# A minibinder against the pEK499-p136 HEPN domain-containing protein

The surface that this binder covers on the pEK499-p136 HEPN domain-containing protein consists of an exposed β-strand edge, the loop that follows it, and an adjoining patch of nonpolar side chains. The 75-residue binder pairs its third strand with that edge, sets its second strand against the loop, and lays a helix over the patch.

Target sequence: MNDLQGELALEIKRCTELFNSQIFINYSVFTQSAFIEILIRLDYVLQKLSKQGNRINWTNDIQINQDVADVTDLVSNLRNAACHNESFLNYISNSNIKFVFNSFSGKCPNAIQIGQNQTLGCEYEDDIAFYYGDKRIYLIRHIKRLLEDLPPYIKDLKSKIQTD

Starting binder: NKIKSVELELTIDEDGAVDAFLKIKFLYKDEDTGEETDVTVTTQIQKAPDPDGVTEEELKLILELALNIVKRIAS

The two are predicted to dock like this:
């Protein structure tokens, strides 16, 4: 028996503390750092569950493509994008000026246009959309839902895993 | 859409890095329903460090980018 269950539970507790702190609703210079932290912790939990045969794979409100097949992929890709400056989109070609982090609180589809007719925005008046590059994650529809979905999977982790 | 406020804060570091924080509050009008809702957009734009500092033309590009975002939202 290992302490994986307790480790993952602690990660979710930290994410829940960040979520409840209102830091994502009251945007400040610290919001990006908190967002990177919650992505790193959620990615760790989701990847561990996936390797244990309990992948969280829902696709609601997710822009599906070759890189992102479900919410587990979305979190992983956003975490990677947030950790690598070179994946940022340049708004002005032939310059070192780039978008880093975009937040859209409330309904504003297609609010910002970036490169090749690509737009950023939020489809919902009751949510906040966060972007690194062209990948979007919603605070309520994605992050809050993950925080609600994960505890049962973590509690049942040993009972669902079979090894030869 | 009806702009309520635009806040732009530029920070220029000693190494020539620029960090631009743009915050736009506006009233979004749904074309189908006519309903209006409050929206906040926050965008962080950066220029990488450069030992020669930041040029006037780079500052103009950052300001033009910010203005174009506001114009698109208002249109």
């Amino acid at each position: 028996m290992n302490d994986l269950q307790g480790e993952l539970a602690l990660e979710i507790k930290r994410c829940t503390e960040l979520f409840n702190s209102q830091i994502f609703i009251n945007y400040s210079v610290f919001t990006q750092s908190a967002f990177i932290e919650i992505l790193i912790r959620l990615d760790y939990v989701l990847q561990k569950l996936s390797k244990q045969g309990n992948r969280i794979n829902w696709t609601n409100d997710i822009q599906i493509n070759q890189d992102v097949a479900d919410v587990t992929d979305l979190v992983s890709n956003l975490r990677n994008a947030a950790c690598h400056n070179e994946s940022f989109l340049n708004y002005i070609s032939n310059s070192n000026i780039k978008f880093v982090f975009n937040s859209f609180s409330g309904k504003c589809p297609n609010a910002i246009q970036i490169g090749q007719n690509q737009t950023l925005g939020c489809e919902y008046e009751d949510d906040i959309a966060f972007y690194y590059g062209d990948k979007r994650i919603y605070l309520i529809r994605h992050i809050k839902r993950l925080l609600e979905d994960l505890p049962p999977y973590i509690k049942d982790l040993k009972s669902k895993i079979q090894t030869d | 859409n009806k702009i309520k406020s635009v806040e732009l804060e530029l920070t220029i570091d000693e190494d020539g890095a620029v960090d631009a924080f743009l915050k736009i509050k506006f009233l979004y009008k749904d074309e189908d329903t006519g309903e209006e809702t409050d929206v906040t957009v926050t965008t962080q734009i950066q220029k990488a460090p450069d030992p020669d500092g930041v040029t006037e033309e780079e500052l103009k590009l950052i300001l033009e980018l910010a203005l174009n975002i506001v114009k698109r939202i208002a249109s």

All structures and binding effects described here are computed, not measured. Each candidate is made from the current lead, the best design so far, and compared with it. Residues numbered above 75 always belong to the target, and lower numbers belong to the binder unless marked otherwise.

## The paired strand and the helix beside it

The first candidate is Ile45His + Glu58Arg. Ile45, on the third strand, rests against target Phe99, while Glu58 in the helix only grazes Asn96 and Ile97. The calculation strongly disfavors the pair. His45 keeps Phe99, reaches Ile97 and hydrogen-bonds to the Lys98 backbone, but binder Gln44 stops packing against Val100. Placing a polar ring among nonpolar groups may cost more than the new bond returns, although the arginine could share the blame.

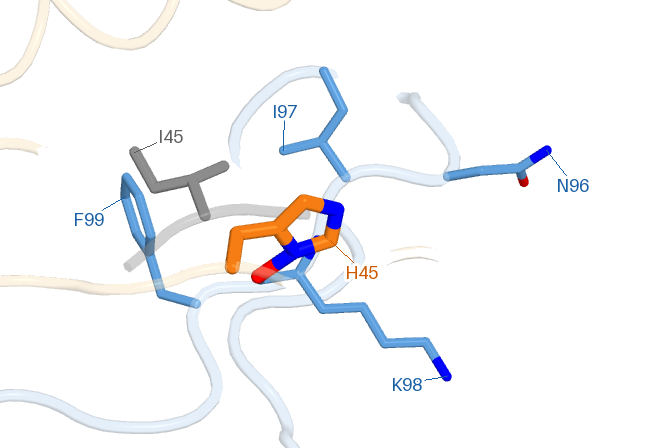
Ile45His beside target Asn96, Ile97, Lys98 and Phe99, with the old side chain gray, the new one orange and target residues blue. These views use one predicted model apiece and draw its polar contacts as dashes; a bond that most other predictions lack is treated as absent in the text.

Val39Met + Thr40Met alters the strand where Val39 meets target Gly106 and Cys108 and Thr40 pairs its backbone with Ser105. The modelled interaction gets much weaker. The pairing survives, but Met39 trades Cys108 for Glu125, binder Tyr28 loses Cys108 and Pro109, and the salt bridge from Asp30 to target Lys107 breaks. A long side chain at 39 may wedge the loop away from the second strand.

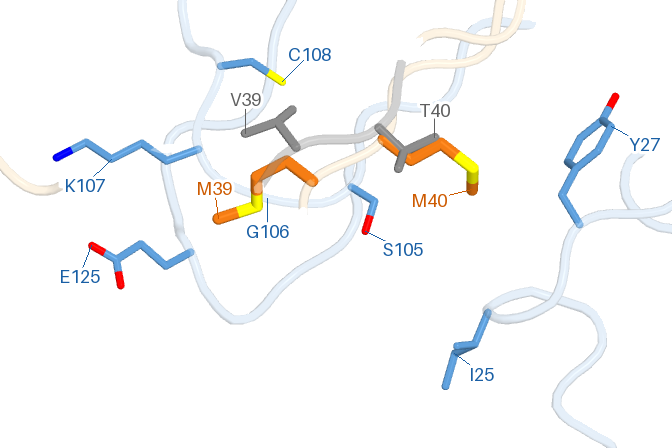
Val39Met + Thr40Met with target Ser105 through Cys108 and Glu125.

Glu58Gln + Leu61Ala + Ile73His lies wholly in the helix. Leu61 contacts target Ile92 and Ile97, whereas Glu58 merely brushes Asn96 and Ile97, as Ile73 does Ala111. The combination is predicted to be neutral and is not kept. Ala61 gives up most of the leucine's contact, while His73 settles against Ala111 and hydrogen-bonds to its backbone. Loss and gain may cancel, or both may be small.

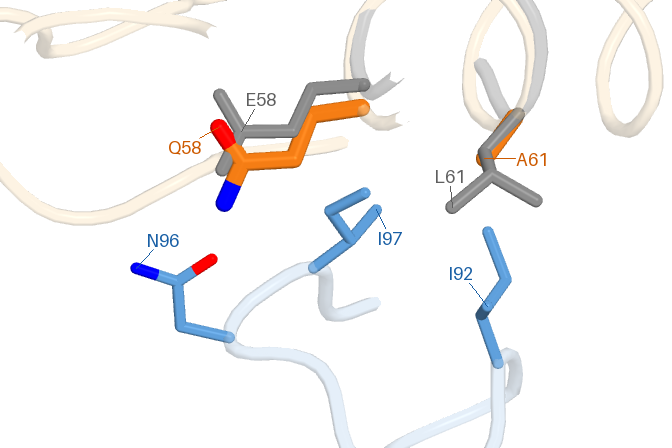
Leu61Ala + Glu58Gln facing target Ile92, Asn96 and Ile97.

Val39Tyr + Ile62Asp replaces the valine beside target Gly106 and Cys108 and a helix isoleucine that leans on Ile97. This is expected to hurt badly. The binder can no longer be placed reliably, so no new contacts can be read. A bulky ring at the loop and a charge against nonpolar Ile97 are both plausible causes.

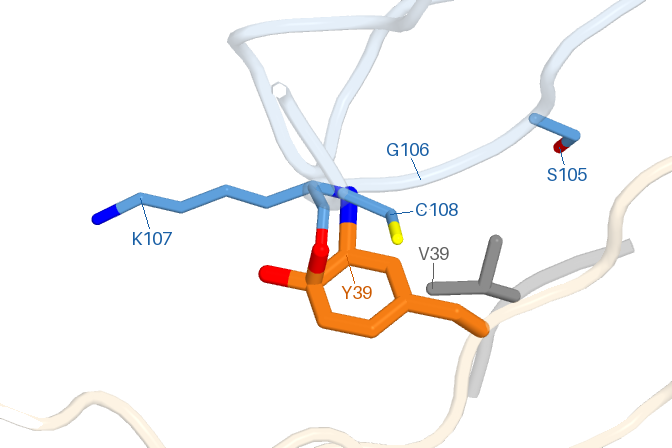
Val39Tyr with target Ser105, Gly106, Lys107 and Cys108.

Next comes Phe21Tyr + Asp38Leu + Ile69Lys. Phe21 touches target Tyr27, Asp38 skims Ser105 and Gly106, and Ile69 projects from the helix onto Phe99 and Ile112. The set is predicted to be highly deleterious. Tyr21 bonds to the backbone of target Tyr27, Leu38 finds no lasting partner, and Lys69 keeps the packing while bonding to Asn102. Binder Arg72, however, loses its hold on Asn110 and Ile112. A charge in the nonpolar patch is a likely culprit, though it is not tested alone.

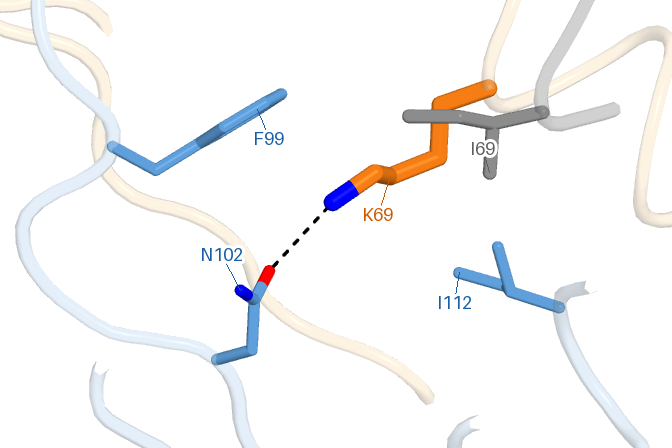
Ile69Lys among target Phe99, Asn102 and Ile112.

Gln44Glu puts a charge on a strand residue that pairs with the backbone of target Val100 and Phe101 and lies against Val100. The modelled interaction is essentially unchanged, and the current lead stays. Glu44 retains those contacts, and binder Ala48 gains a backbone bond to Asn96. The tolerance probably arises because strand pairing uses main-chain atoms and the side chains are alike in shape.

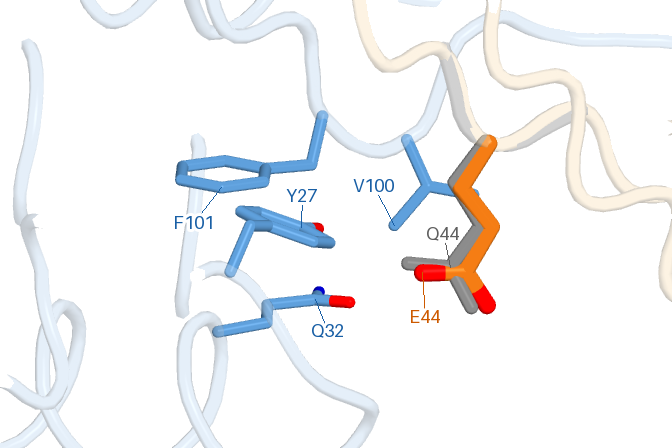
Gln44Glu near target Tyr27, Gln32, Val100 and Phe101.

Val41Ile + Arg72Tyr spans strand and helix. Val41 sits on target Phe104, while Arg72 lies along Ile112 and Gln113 and hydrogen-bonds to Gln113 and the Asn110 backbone. This candidate is disfavored by the calculation. Ile41 still meets Phe104, and Tyr72 covers Ala111 through Gln113 without the arginine's hydrogen bonds. Their loss is a reasonable explanation, though the larger residue at 41 may contribute.

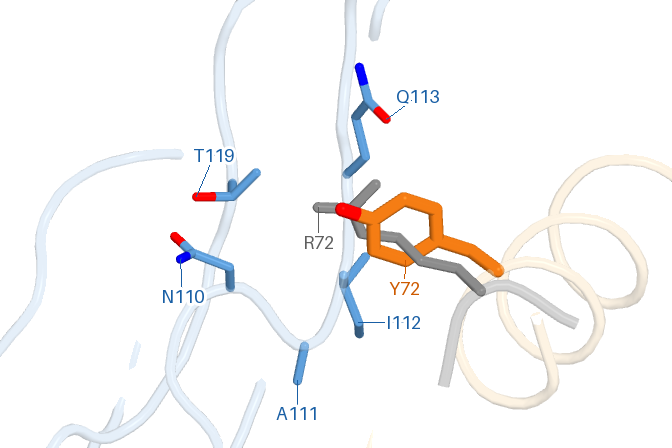
Arg72Tyr against target Asn110 through Gln113 and Thr119.

## Along the third strand

Glu35Lys, still made on the starting design, reverses a negative charge that lies close to target Glu125. The substitution is predicted to be beneficial and enters the current lead. Lys35 forms a salt bridge with Glu125. Elsewhere, binder Asn68 gains a hydrogen bond to Tyr91, and Thr43 loses contact with Phe99. Turning repulsion into attraction most likely accounts for the gain.

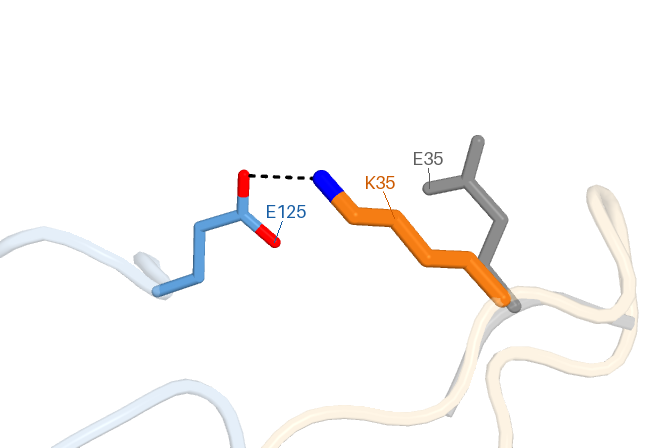
Glu35Lys opposite target Glu125.

Thr42His + Thr43Ser changes the middle of the strand. Thr42 touches target Tyr27 and pairs with the Ser103 backbone, and Thr43 hydrogen-bonds to Asn102. The modelled interaction gets stronger, and both substitutions are carried forward. The new residues keep the same partners. Binder Gln44 now packs against Phe101, while Phe21 leaves target Tyr27 and Asn68 loses its bond to Tyr91. These shifts neither clearly explain the gain nor show which substitution supplies it.

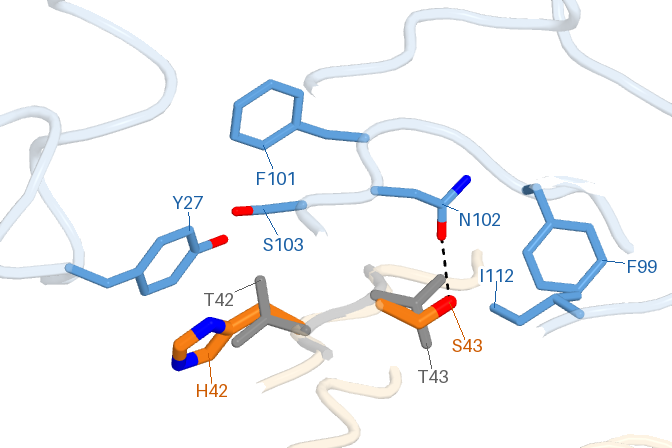
Thr42His + Thr43Ser with target Tyr27, Phe101, Asn102 and Ser103.

In Val39Thr + Gln44Glu, the outgoing valine touches target Gly106 and Cys108, and the glutamine both pairs with and rests against Val100 and Phe101. The calculation shows no real preference, so the pair is set aside. Thr39 adds a hydrogen bond to the Lys107 backbone, while Glu44 keeps its pairing but loses the packing against Phe101. The effects could be offsetting or individually negligible.

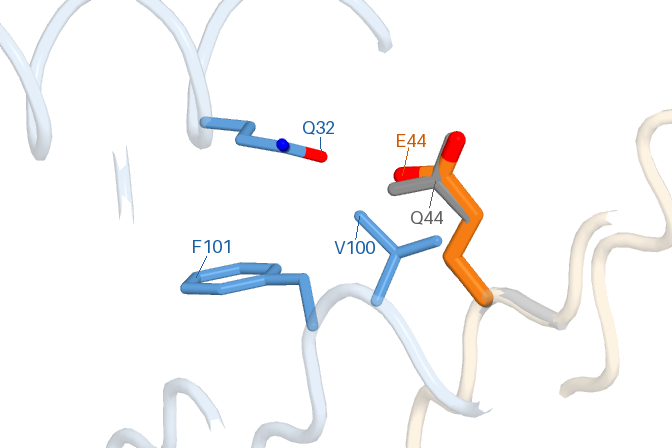
Gln44Glu alongside target Gln32, Val100 and Phe101.

Val39Thr alone exchanges a methyl group for a hydroxyl next to target Gly106 and Cys108. It is expected neither to help nor to hurt, and valine stays. Threonine keeps those neighbours and again bonds to the Lys107 backbone, perhaps only repaying the cost of stripping water from the hydroxyl. This suggests that neither substitution in the preceding pair matters much.

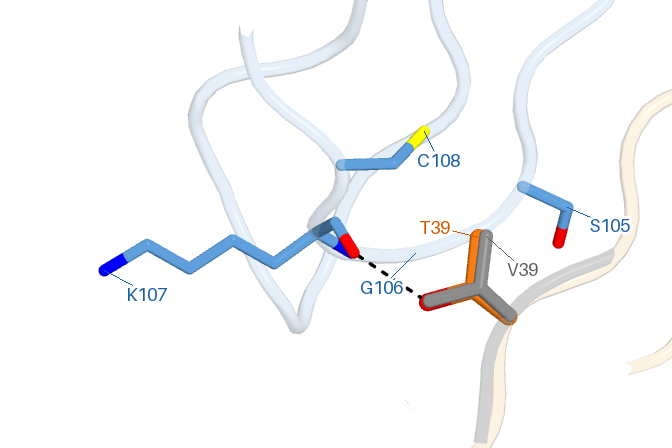
Val39Thr beside target Ser105 through Cys108.

Phe26Leu + Gln44Asn + Gln46Leu involves the second and third strands. Phe26 contacts target Cys108, Gln44 lies along Val100 and Phe101, and Gln46 pairs with Lys98 while touching Val100. The modelled interaction gets weaker. Backbone pairing persists, but Leu26 has no stable contact, Asn44 no longer packs against Phe101, and binder Tyr28 loses Cys108 and Pro109. The Phe26 ring may help seat Tyr28 on the loop, although its role is not isolated here.

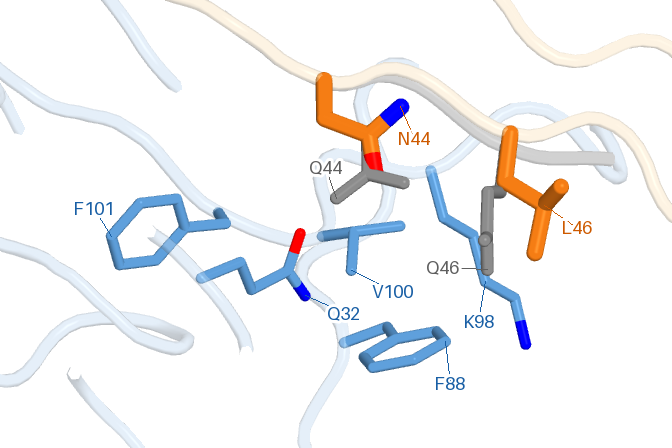
Gln44Asn + Gln46Leu near target Gln32, Phe88, Lys98, Val100 and Phe101.

## The helix face and the ends of the strand pairing

Arg72Ala truncates the helix residue that bonds to target Asn110 and Gln113 and stretches across Ile112. The predicted effect is strongly deleterious. Ala72 loses all of these contacts and scarcely reaches Ala111. Because this substitution stands alone, the loss can be assigned to position 72, where arginine probably serves by combining long reach with hydrogen-bond donors.

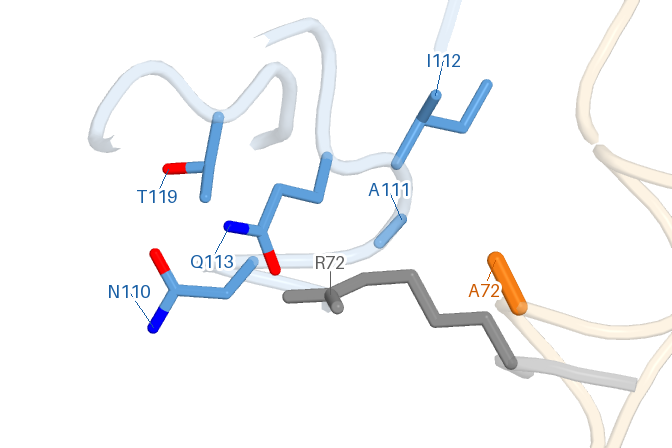
Arg72Ala with target Asn110 through Gln113 and Thr119.

Asp38Glu + Val39Ala + Gln46Glu alters both ends of the paired segment. Asp38 grazes target Ser105 and Gly106, Val39 meets Gly106 and Cys108, and Gln46 pairs with Lys98 and touches Val100. The calculation favors this candidate, which becomes the current lead. Glu38 remains peripheral and Ala39 keeps only Cys108, but Glu46 adds packing and a salt bridge with Lys98, and binder Lys47 reaches Asn96. The new charge pair is an appealing explanation, though the three substitutions are not separated at this step.

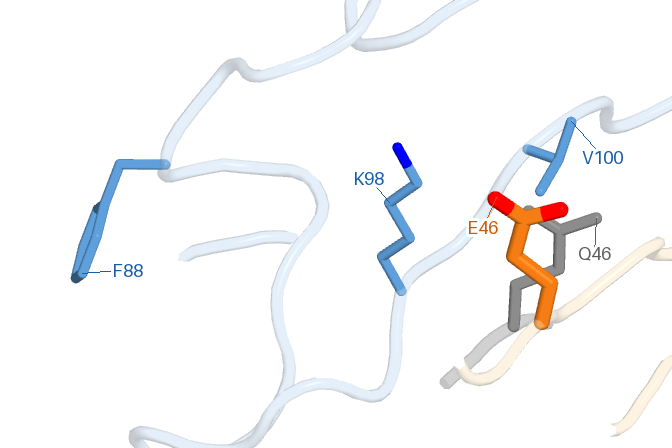
Gln46Glu facing target Phe88, Lys98 and Val100.

Leu61Phe + Ile69Pro returns to the helix, where Leu61 rests on target Ile97 and Ile69 on Phe99 and Ile112. The pair is expected to hurt. Phe61 reaches Ile92 as well as Ile97, but Pro69 loses Phe99, and binder Gln44 loses its hydrogen bond to target Gln32 and its packing against Phe101. Proline lacks the amide hydrogen used in helical bonding, so distortion may outweigh anything the larger ring offers.

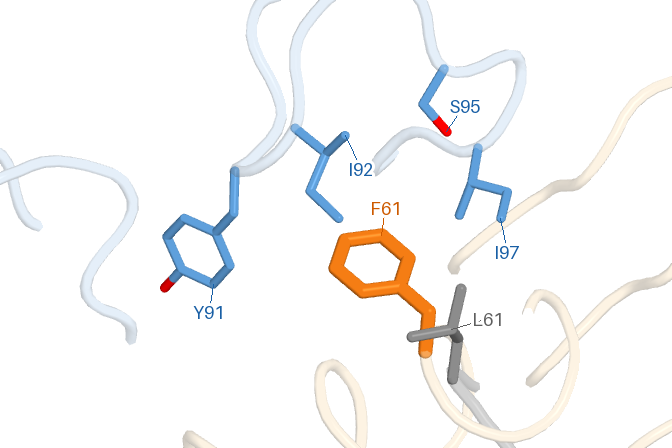
Leu61Phe among target Tyr91, Ile92, Ser95 and Ile97.

## The second strand and its neighbours

Phe21Tyr + Glu38Asp changes a ring that now has no persistent target contact and a glutamate that only brushes Ser105 and Gly106. The prediction is neutral, and neither substitution is retained. Tyr21 and Asp38 engage the target no more than their predecessors do. Since restoring aspartate appears harmless, the earlier gain probably comes from Gln46Glu, Val39Ala or both.

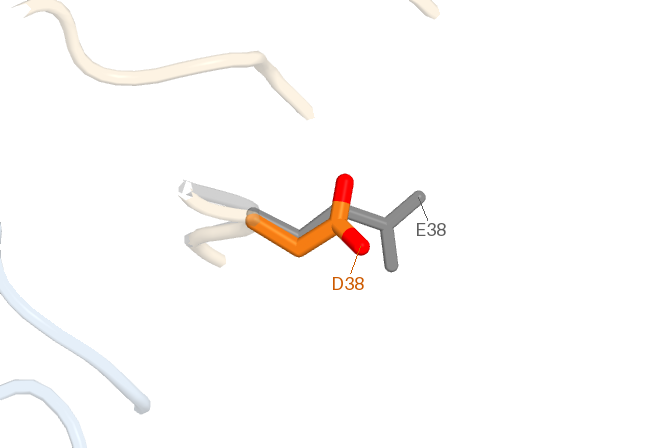
Glu38Asp, with no target residue near enough to be drawn.

Asp30Glu lengthens the second-strand residue that forms a salt bridge with target Lys107. The modelled interaction holds steady, and aspartate remains. Glu30 preserves the bridge and adds packing against Lys107, but also approaches the negative Glu125. Repulsion may offset the extra contact.

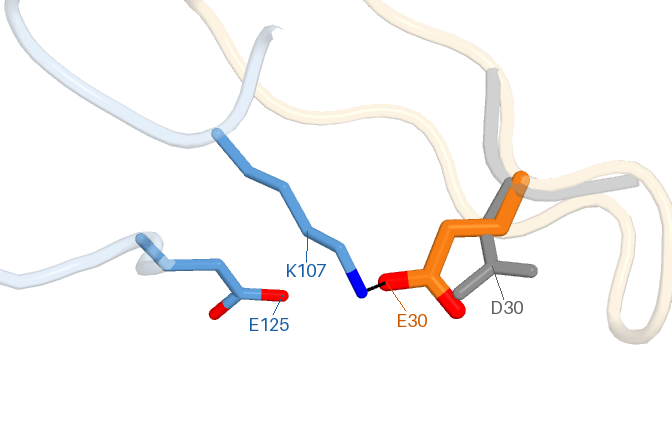
Asp30Glu with target Lys107 and Glu125.

Tyr28Glu + Thr37Asn + Val41Asn replaces a ring spread over target Lys107, Cys108 and Pro109, a threonine touching Glu125, and the valine on Phe104. The calculation disfavors the combination. Glu28 bonds to the backbone of Asn110 and Ala111 but leaves Lys107 and Pro109. Asn37 shifts to Lys107, and Asn41 bonds to the Ser103 backbone while staying on Phe104. The new hydrogen bonds probably fail to repay the lost aromatic packing and the burial of polar groups.

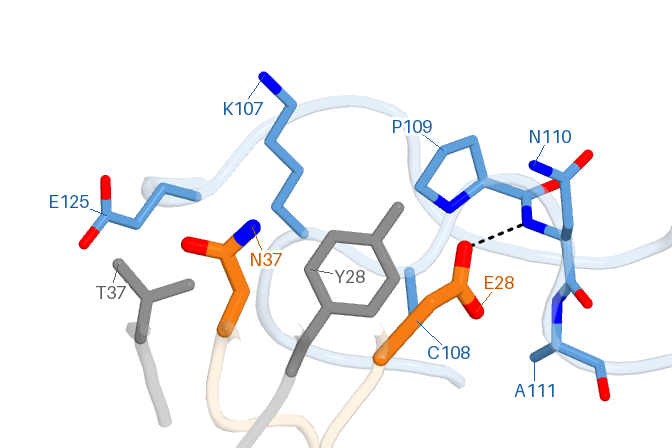
Tyr28Glu + Thr37Asn beside target Lys107 through Ala111 and Glu125.

## The whole interface

The best design carries Glu35Lys + Asp38Glu + Val39Ala + Thr42His + Thr43Ser + Gln46Glu. The calculation strongly favors it over the starting binder, and its interface is predicted with confidence.

Final binder: NKIKSVELELTIDEDGAVDAFLKIKFLYKDEDTGKETEATVHSQIEKAPDPDGVTEEELKLILELALNIVKRIAS

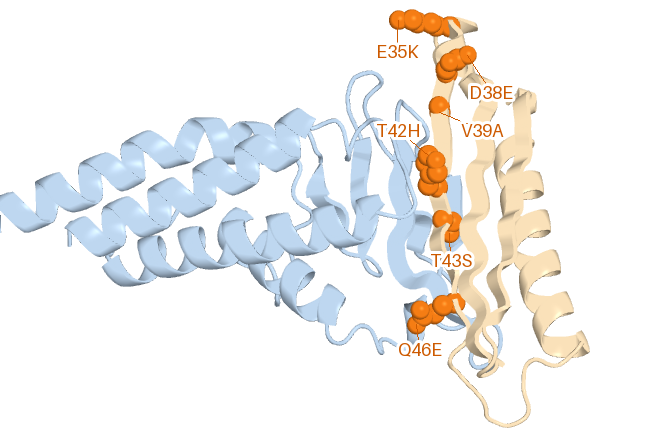
The final complex, with the target pale blue, the binder pale orange and side chains that differ from the start as orange spheres.

The predictions favor a binder whose positions 40, 42, 44 and 46 pair with the target backbone between Lys98 and Ser105, flanked by complementary charges. Lysine at 35, opposite target Glu125, is the best-supported gain. Glutamate at 46 faces Lys98, and either acidic residue at 30 serves Lys107. Histidine at 42 and serine at 43 are favored as a pair, and position 44 accepts glutamine or glutamate.

On the helix, the calculation strongly prefers to keep Arg72. Evidence from combined substitutions also supports nonpolar side chains at 41, 45, 62 and 69 against target Phe104, Phe99, Ile97 and Ile112, aromatic rings at 26 and 28 over the Cys108 loop, and a small residue at 39. The features to avoid, judging by the disfavored candidates, are bulk at 39, proline within the helix, and polar or charged groups on the nonpolar patch, even when they bring new hydrogen bonds.